Nanobody binding to an auto-transporter adhesin head GIN domain

The starting design is a nanobody modelled against an auto-transporter adhesin head GIN domain-containing protein from Bacteroidota. Its CDR loops lie across the target's strands, while its framework meets a loop near the end of the target chain. Nothing here has been assayed: all structures and effects on binding are computed.

Target sequence: MTKTLLSIAFALFFFSASAQIQDQDLLKTDKHEIAIKPGKLVNIFNAKKGELVKLECVDGTTISFTVNMNVWNQELVRTLGGKLEGNKETFITLTQADLKQGIIYEGNIISHKSNIAFKIFTAKEGTVYLQKTTKDNILVTD

Starting nanobody sequence: QVQLQESGGGLVQAGGSLRLSCAASGSIFSGFMMGWYRQAPGKQREFVAISVGDMTDYAGSVKGRFTISRDNAKNTVYLQMNSLEPEDTAVYYCNVQFLSLKYWGQGTQVTVSA

The two are predicted to dock like this:
């Protein structure tokens, strides 16, 4: 009885807080830029096809996808890609390039359900961001 | 630097098929995002199809009728267009993207007559 009441109250509190930041909710976020947690990108490029990967963001956002591709484009440059969990019509691509000036990451998140998209980029200070944009801006505008 | 050249456009009756090709002058890899776009007279260029690795995606208006494919050994991406409709009339452009780099072809005309 007491355990059940506490669990309900606790679940409602955490459920409300987390319900605003989930993979499906990424396309509905009001945020223009979301920083990826420092040091979290290194290990995801070890993921194999079929593995579940999580991108952890500073604001608590988690982007989960199942790896469909992990390929070396050339020495020191590789691309990871997959479909988002909870939204199989949304794709992420993320490329790691190990340059003389440091490692950079670039990519995008696009959905054929929506014109809302995200560009992934490494800022000059080294932080990796998701930047909300449009699918047309990623795919068409140069 | 990558240069792109589209081919395979032409005039076709509604219900017909065409296969577009896009030849790249540099090596292309599975990590490159490669796509087809189209622009009808007086309209904005619109997305048609993309391919990266073994992932593909299509605009809703062409899904089920068009198929993108790539042959990395030949540095070529293809667009198979079936069940063509007059509304598919446009200049079709190939696009390749990698990191911050985007490359566009010159386009090939597709005309679908009623």
């Amino acid at each position: 009885m007491t355990k059940t009441l506490l669990s309900i109250a606790f679940a409602l509190f955490f459920f409300s807080a987390s319900a605003q930041i989930q993979d499906q909710d990424l396309l509905k976020t009001d945020k223009h830029e979301i920083a990826i947690k420092p040091g979290k990108l290194v290990n995801i490029f070890n993921a194999k096809k079929g593995e579940l990967v999580k991108l952890e963001c500073v604001d608590g956002t988690t982007i989960s996808f199942t790896v469909n591709m992990n390929v070396w484009n050339q020495e020191l440059v590789r691309t990871l890609g997959g479909k988002l969990e909870g939204n199989k019509e949304t794709f992420i691509t993320l490329t790691q390039a190990d340059l003389k000036q440091g490692i950079i990451y670039e990519g995008n998140i696009i959905s054929h359900k929506s014109n809302i998209a995200f560009k992934i980029f490494t800022a000059k200070e080294g932080t990796v961001y998701l930047q909300k944009t449009t699918k047309d801006n990623i795919l068409v505008t140069d | 630097q990558v240069q792109l050249q589209e081919s395979g456009g032409g005039l076709v009756q509604a219900g017909g098929s065409l296969r577009l090709s896009c030849a790249a002058s540099g090596s292309i890899f599975s990590g490159f995002m490669m796509g087809w776009y189209r622009q009808a007279p007086g309209k904005q260029r619109e997305f048609v199809a993309i391919s990266v690795g073994d992932m593909t995606d299509y605009a809703g208006s062409v899904k089920g009728r068009f198929t993108i494919s790539r042959d990395n050994a030949k540095n070529t991406v293809y667009l198979q267009m079936n069940s063509l409709e007059p509304e598919d009339t446009a200049v079709y452009y190939c696009n390749v993207q990698f990191l911050s780099l985007k490359y566009w072809g010159q386009g090939t005309q597709v005309t679908v007559s009623a």

Numbering is sequential along each chain rather than by an antibody scheme. The binder's CDR1 touches target Asn73, CDR2 spans target Met69, Phe91, Thr93 and His112, and CDR3 covers target Val77, Thr95 and Glu106. The binder's framework residues Tyr37 and Phe47 rest on target Leu139. Each mutant makes one change to the binder and is compared with the parent sequence, the best design so far.

In the M55F mutant, the binder's predicted hold on the target is stronger. Met55, in CDR2, lies along target Asn68, Gly81, Gly82 and Phe91. Phenylalanine keeps Phe91 but turns toward target Ile110 and His112, where aromatic and hydrophobic side chains probably suit a flat ring. M55F joins the parent sequence.

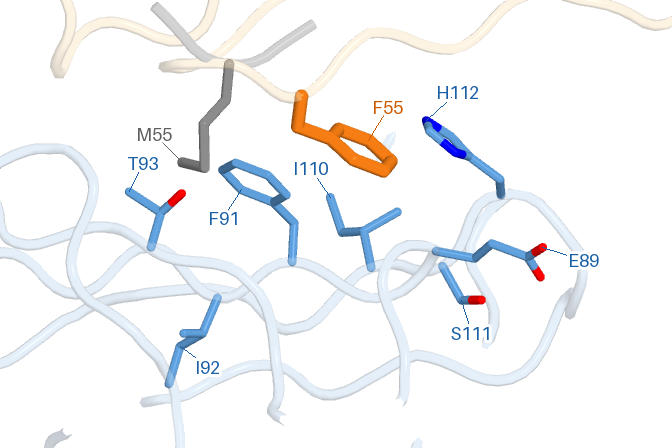
M55F near target Phe91, Ile110 and His112, with the old side chain gray, the new one orange and target residues blue. The close-ups each come from a single predicted structure, whose polar contacts are dashed; the discussion ignores those that don't recur across predictions.

The CDR1 change G31N is predicted to destabilize binding. Gly31 only grazes target Asn73 and Thr79. Asparagine leans on target Val71 and Thr79 without a hydrogen bond, so its amide may lose water and gain no partner. Glycine stays.

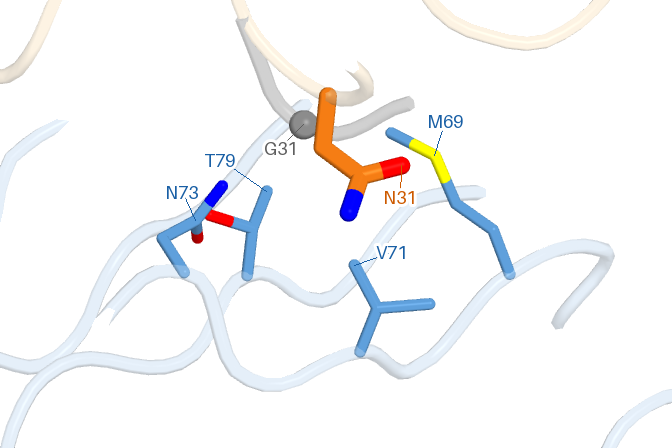
G31N with target Val71, Asn73 and Thr79.

With F55Y, the modelled hold on the target is about the same. Tyrosine meets target Phe91, Ile110 and His112 just as phenylalanine does, and its hydroxyl appears to add nothing. The parent sequence keeps Phe55.

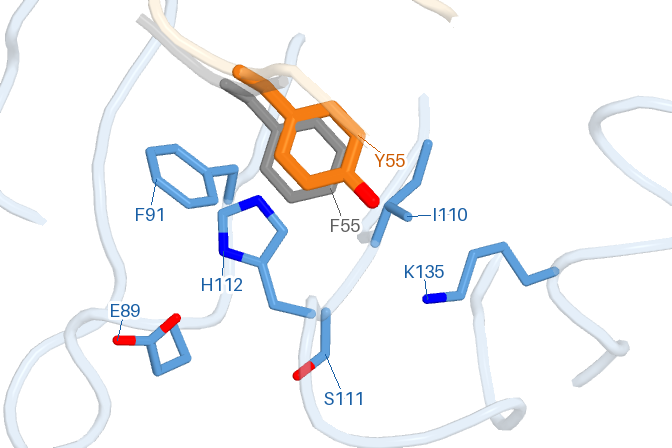
F55Y with target Phe91, Ile110 and His112.

In the F55V mutant, the predicted hold is far weaker. Valine retains target Phe91 but loses Ile110 and His112, and the backbone of binder Thr56 loses its hydrogen bond to that histidine. A short, branched side chain seems unable to span the patch, and it is rejected.

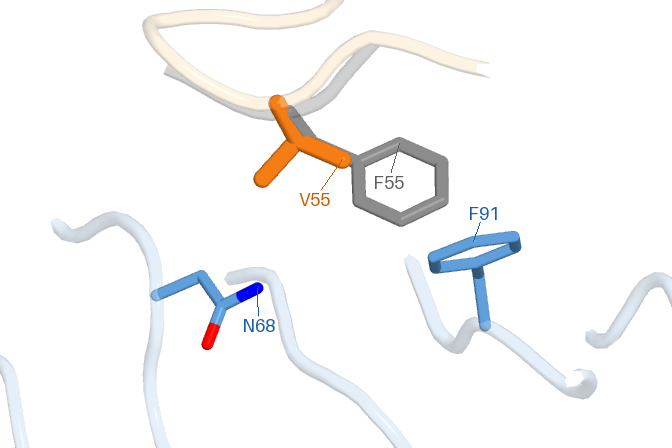
F55V near target Asn68 and Phe91, with the old binder laid onto the new pose.

The computed verdict on I50L, at the base of CDR2, is neutral for binding. Both isomers touch target Leu139, which suggests that this hydrophobic contact tolerates either branching pattern. Ile50 is retained.

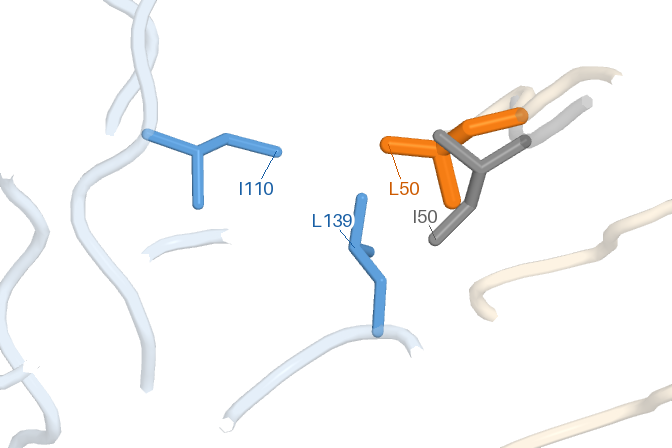
I50L with target Ile110 and Leu139.

With F55P, the predicted hold loosens greatly. The mutant has no reliable modelled position on the target, so its contacts cannot be read. Proline removes the ring that meets target Phe91, Ile110 and His112 and also constrains the CDR2 backbone, and either could be responsible. It is dropped.

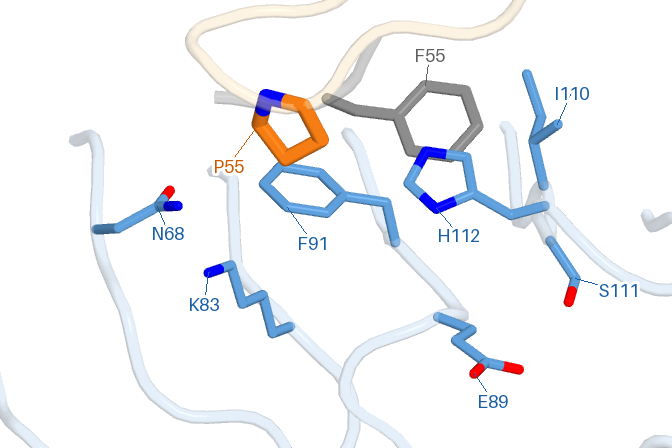
F55P laid onto the earlier design's pose, near target Phe91, Ile110 and His112.

In the I50G mutant, the modelled hold is weaker. Glycine gives up the isoleucine's contact with target Leu139, and binder Tyr37 loses that leucine too, although binder Phe55 now reaches it. Removing the side chain probably leaves a gap in the hydrophobic packing, so Ile50 stays.

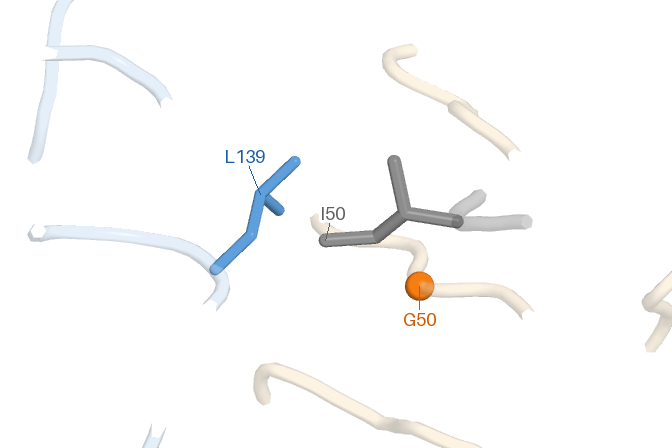
I50G with target Leu139.

The CDR3 change K102R comes out neutral for predicted binding. Lys102 touches target Asp142 and hydrogen-bonds to its backbone, whereas arginine rests against target Thr141. Binder Ser100 also loses a hydrogen bond to target Glu106, while binder Val52 gains target Phe91. These shifts may offset each other, and lysine is kept.

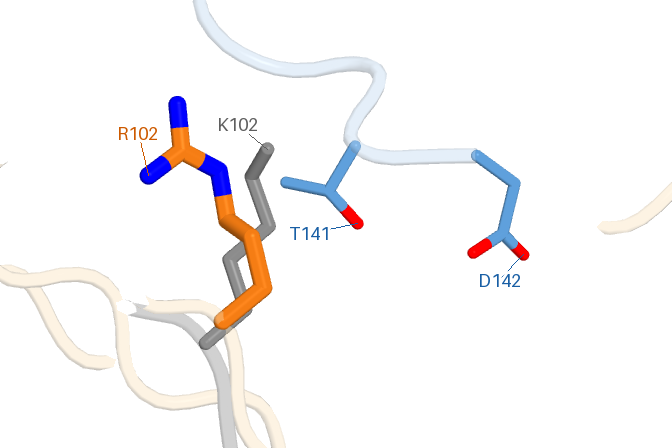
K102R with target Thr141 and Asp142.

With S30G in CDR1, the computed hold is essentially unchanged. Serine sits against target Met69, while glycine only brushes Met69 and Val71. The small serine contact seems to contribute little, and the parent sequence stands.

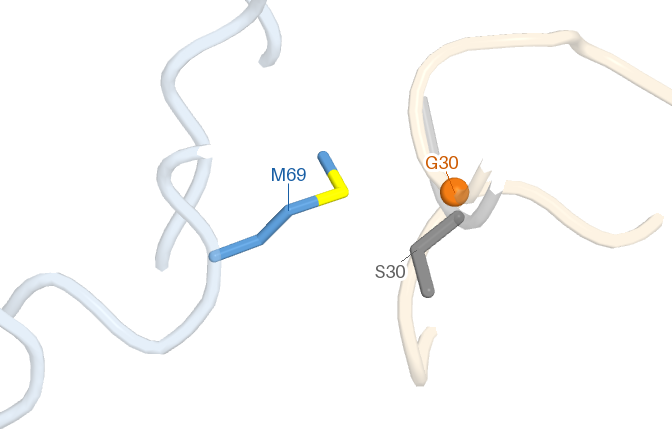
S30G with target Met69.

In the G31D mutant, the predicted hold is weaker. Where glycine skims target Asn73 and Thr79, aspartate presses against target Met69 and Val71, probably poor company for a negative charge. Binder Phe29 also loses target Asn73, and binder Phe98 loses target Thr95. The change is discarded.

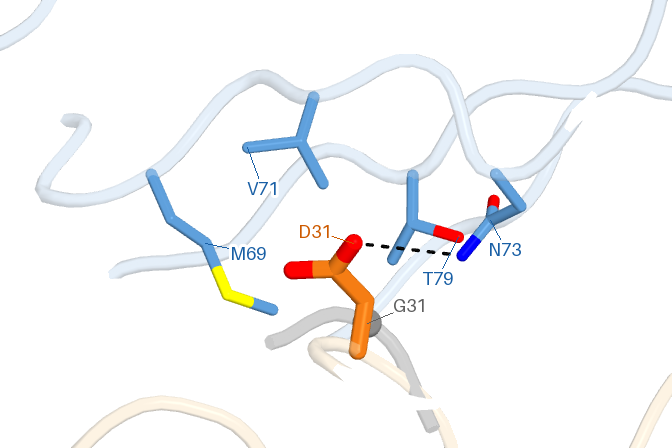
G31D with target Met69, Val71, Asn73 and Thr79.

D57F, in CDR2, is computed to destabilize binding. Asp57 touches target His112 and forms a salt bridge with target Lys135. Phenylalanine gives up that bridge and spreads over target Phe91, Ile110, Ser111 and His112, while binder Phe55 loses Ile110. The rings probably compete for the same patch, and Asp57 stays.

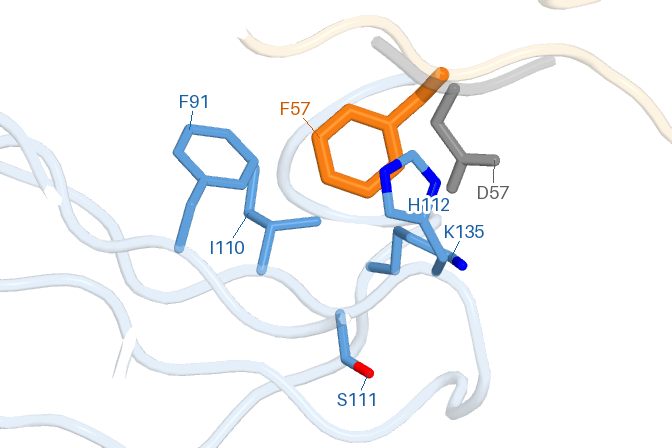
D57F with target Phe91, Ile110, His112 and Lys135.

With G53L in CDR2, the predicted hold tightens. Glycine hardly reaches target Met69, while leucine settles against Met69 and Thr79, plausibly filling an empty space with nonpolar surface. Other contacts shift too: binder Phe47 trades target Leu139 for a backbone hydrogen bond to target Asp136, and binder Asp57 gains a hydrogen bond to target His112. G53L joins M55F in the parent sequence.

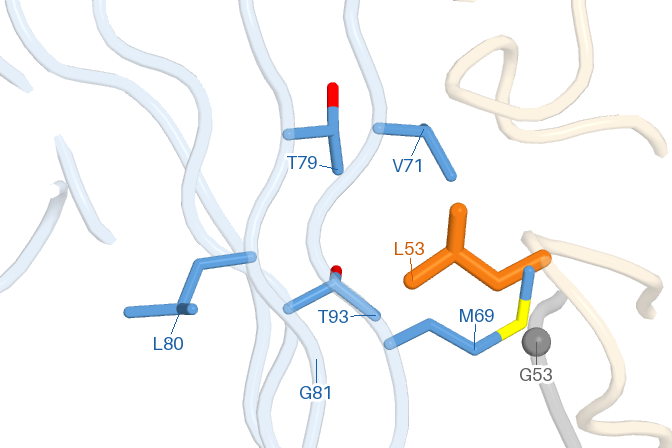
G53L with target Met69, Val71 and Thr79.

In the L53I mutant, the modelled hold is far weaker. Isoleucine touches the same target residues, Met69 and Thr79, so the local contacts do not explain the result. Branching next to the backbone may shift the binder, since its Phe47 and Leu99 lose backbone hydrogen bonds to target Asp136 and Glu106, respectively. Leucine stays.

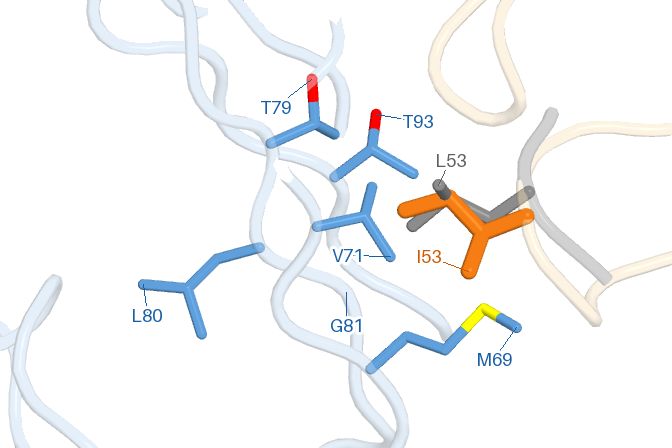
L53I with target Met69, Val71 and Thr79.

G31N, now made alongside Leu53, is predicted to stabilize binding. In this parent sequence, the Gly31 backbone hydrogen-bonds to target Asn73. Asparagine bonds to both Asn73 and Thr79 and rests against the threonine. Its earlier predicted loss came without these bonds, so Leu53 probably positions CDR1 where the amide can find partners. G31N is carried forward.

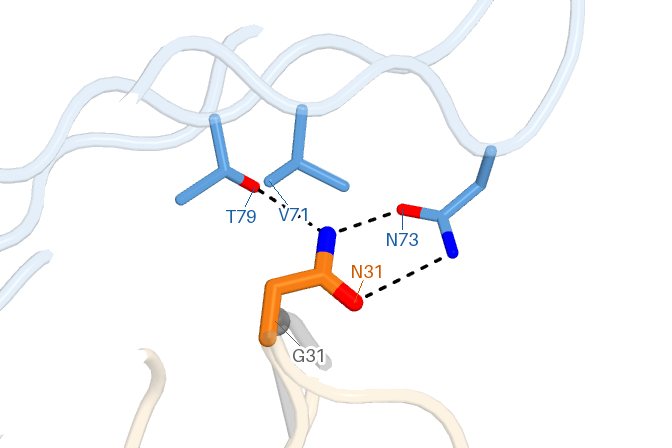
G31N with target Val71, Asn73 and Thr79.

With D54E in CDR2, the computed hold is about the same. Glutamate keeps the aspartate's contact with target Met69 and reaches far enough to hydrogen-bond to target Asn68. However, binder Phe55 moves from target Ile110 and His112 toward Asn68, Gly81 and Gly82, which may cancel the benefit. Asp54 remains.

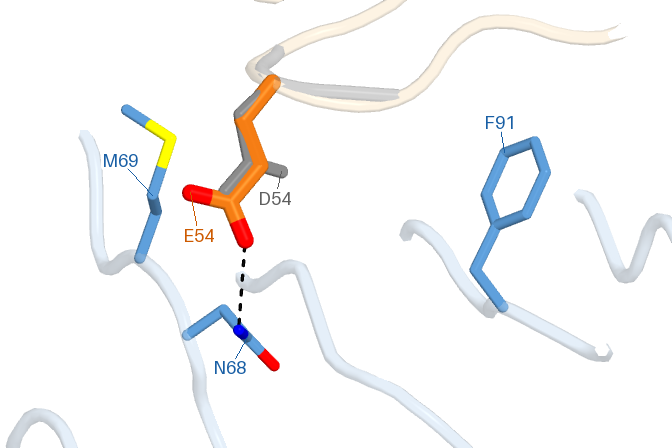
D54E with target Asn68, Met69 and Phe91.

In the D57T mutant, the predicted hold is essentially unchanged. Threonine replaces the salt bridge to target Lys135 with a hydrogen bond and lets go of target His112, which bonds to the backbone of binder Thr56 instead. A small polar residue seems sufficient even without a charge, but the parent sequence keeps aspartate.

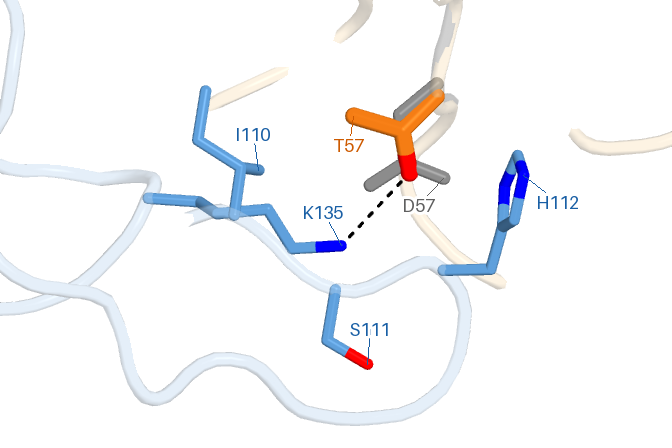
D57T with target His112 and Lys135.

The modelled verdict on N31H is strongly destabilizing for binding. Histidine keeps the hydrogen bond to target Asn73 and touches target Val71 and Thr79, but loses the bond to Thr79. The larger ring may displace the binder, whose framework Tyr37 slides from target Lys135 and Asp136 toward Val140. Asn31 stays.

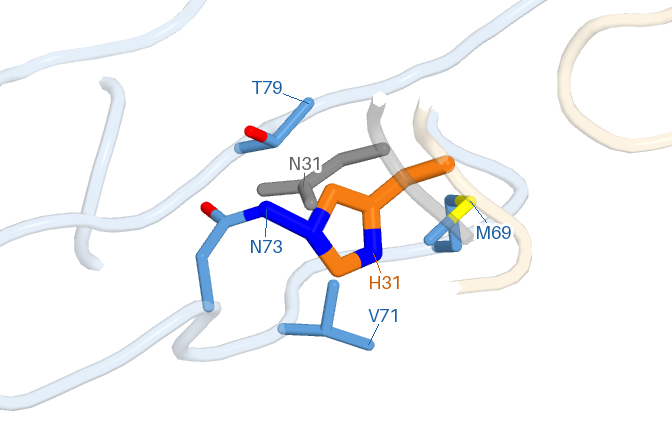
N31H with target Val71, Asn73 and Thr79.

The best design overall carries M55F, G53L and G31N. It is predicted to bind far better than the starting design, and its interface is modelled with confidence.

Final nanobody sequence: QVQLQESGGGLVQAGGSLRLSCAASGSIFSNFMMGWYRQAPGKQREFVAISVLDFTDYAGSVKGRFTISRDNAKNTVYLQMNSLEPEDTAVYYCNVQFLSLKYWGQGTQVTVSA

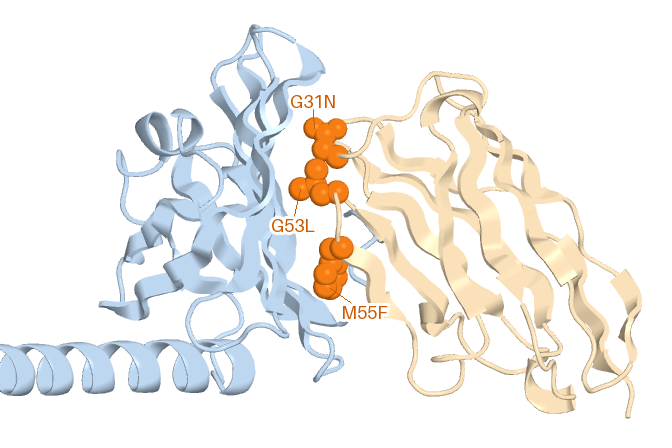
The final complex, with the target pale blue, the binder pale orange and the side chains that differ from the start as orange spheres.

The predictions favor a binder that fills the target's hydrophobic patches through CDR2. Binder position 55 is best as phenylalanine or tyrosine against target Phe91, Ile110 and His112, and position 53 as leucine beside target Met69. With that leucine present, asparagine at binder position 31 pairs with target Asn73 and Thr79. Binder position 57 suits aspartate or threonine facing target Lys135, and position 50 suits isoleucine or leucine. The binder's Phe98 and Leu99 cover target Val77, Thr95, Ala97 and Glu106, and its Tyr37 and Phe47 meet the target loop around Asp136, though none of these is varied here.

The predictions disfavor valine or proline at binder position 55, isoleucine at 53, glycine at 50 and phenylalanine at 57. At position 31, they argue against histidine and, in the Gly53 background, both aspartate and asparagine. The target appears to reward side chains of the right shape, and polar groups placed where they have partners, over simply adding contact.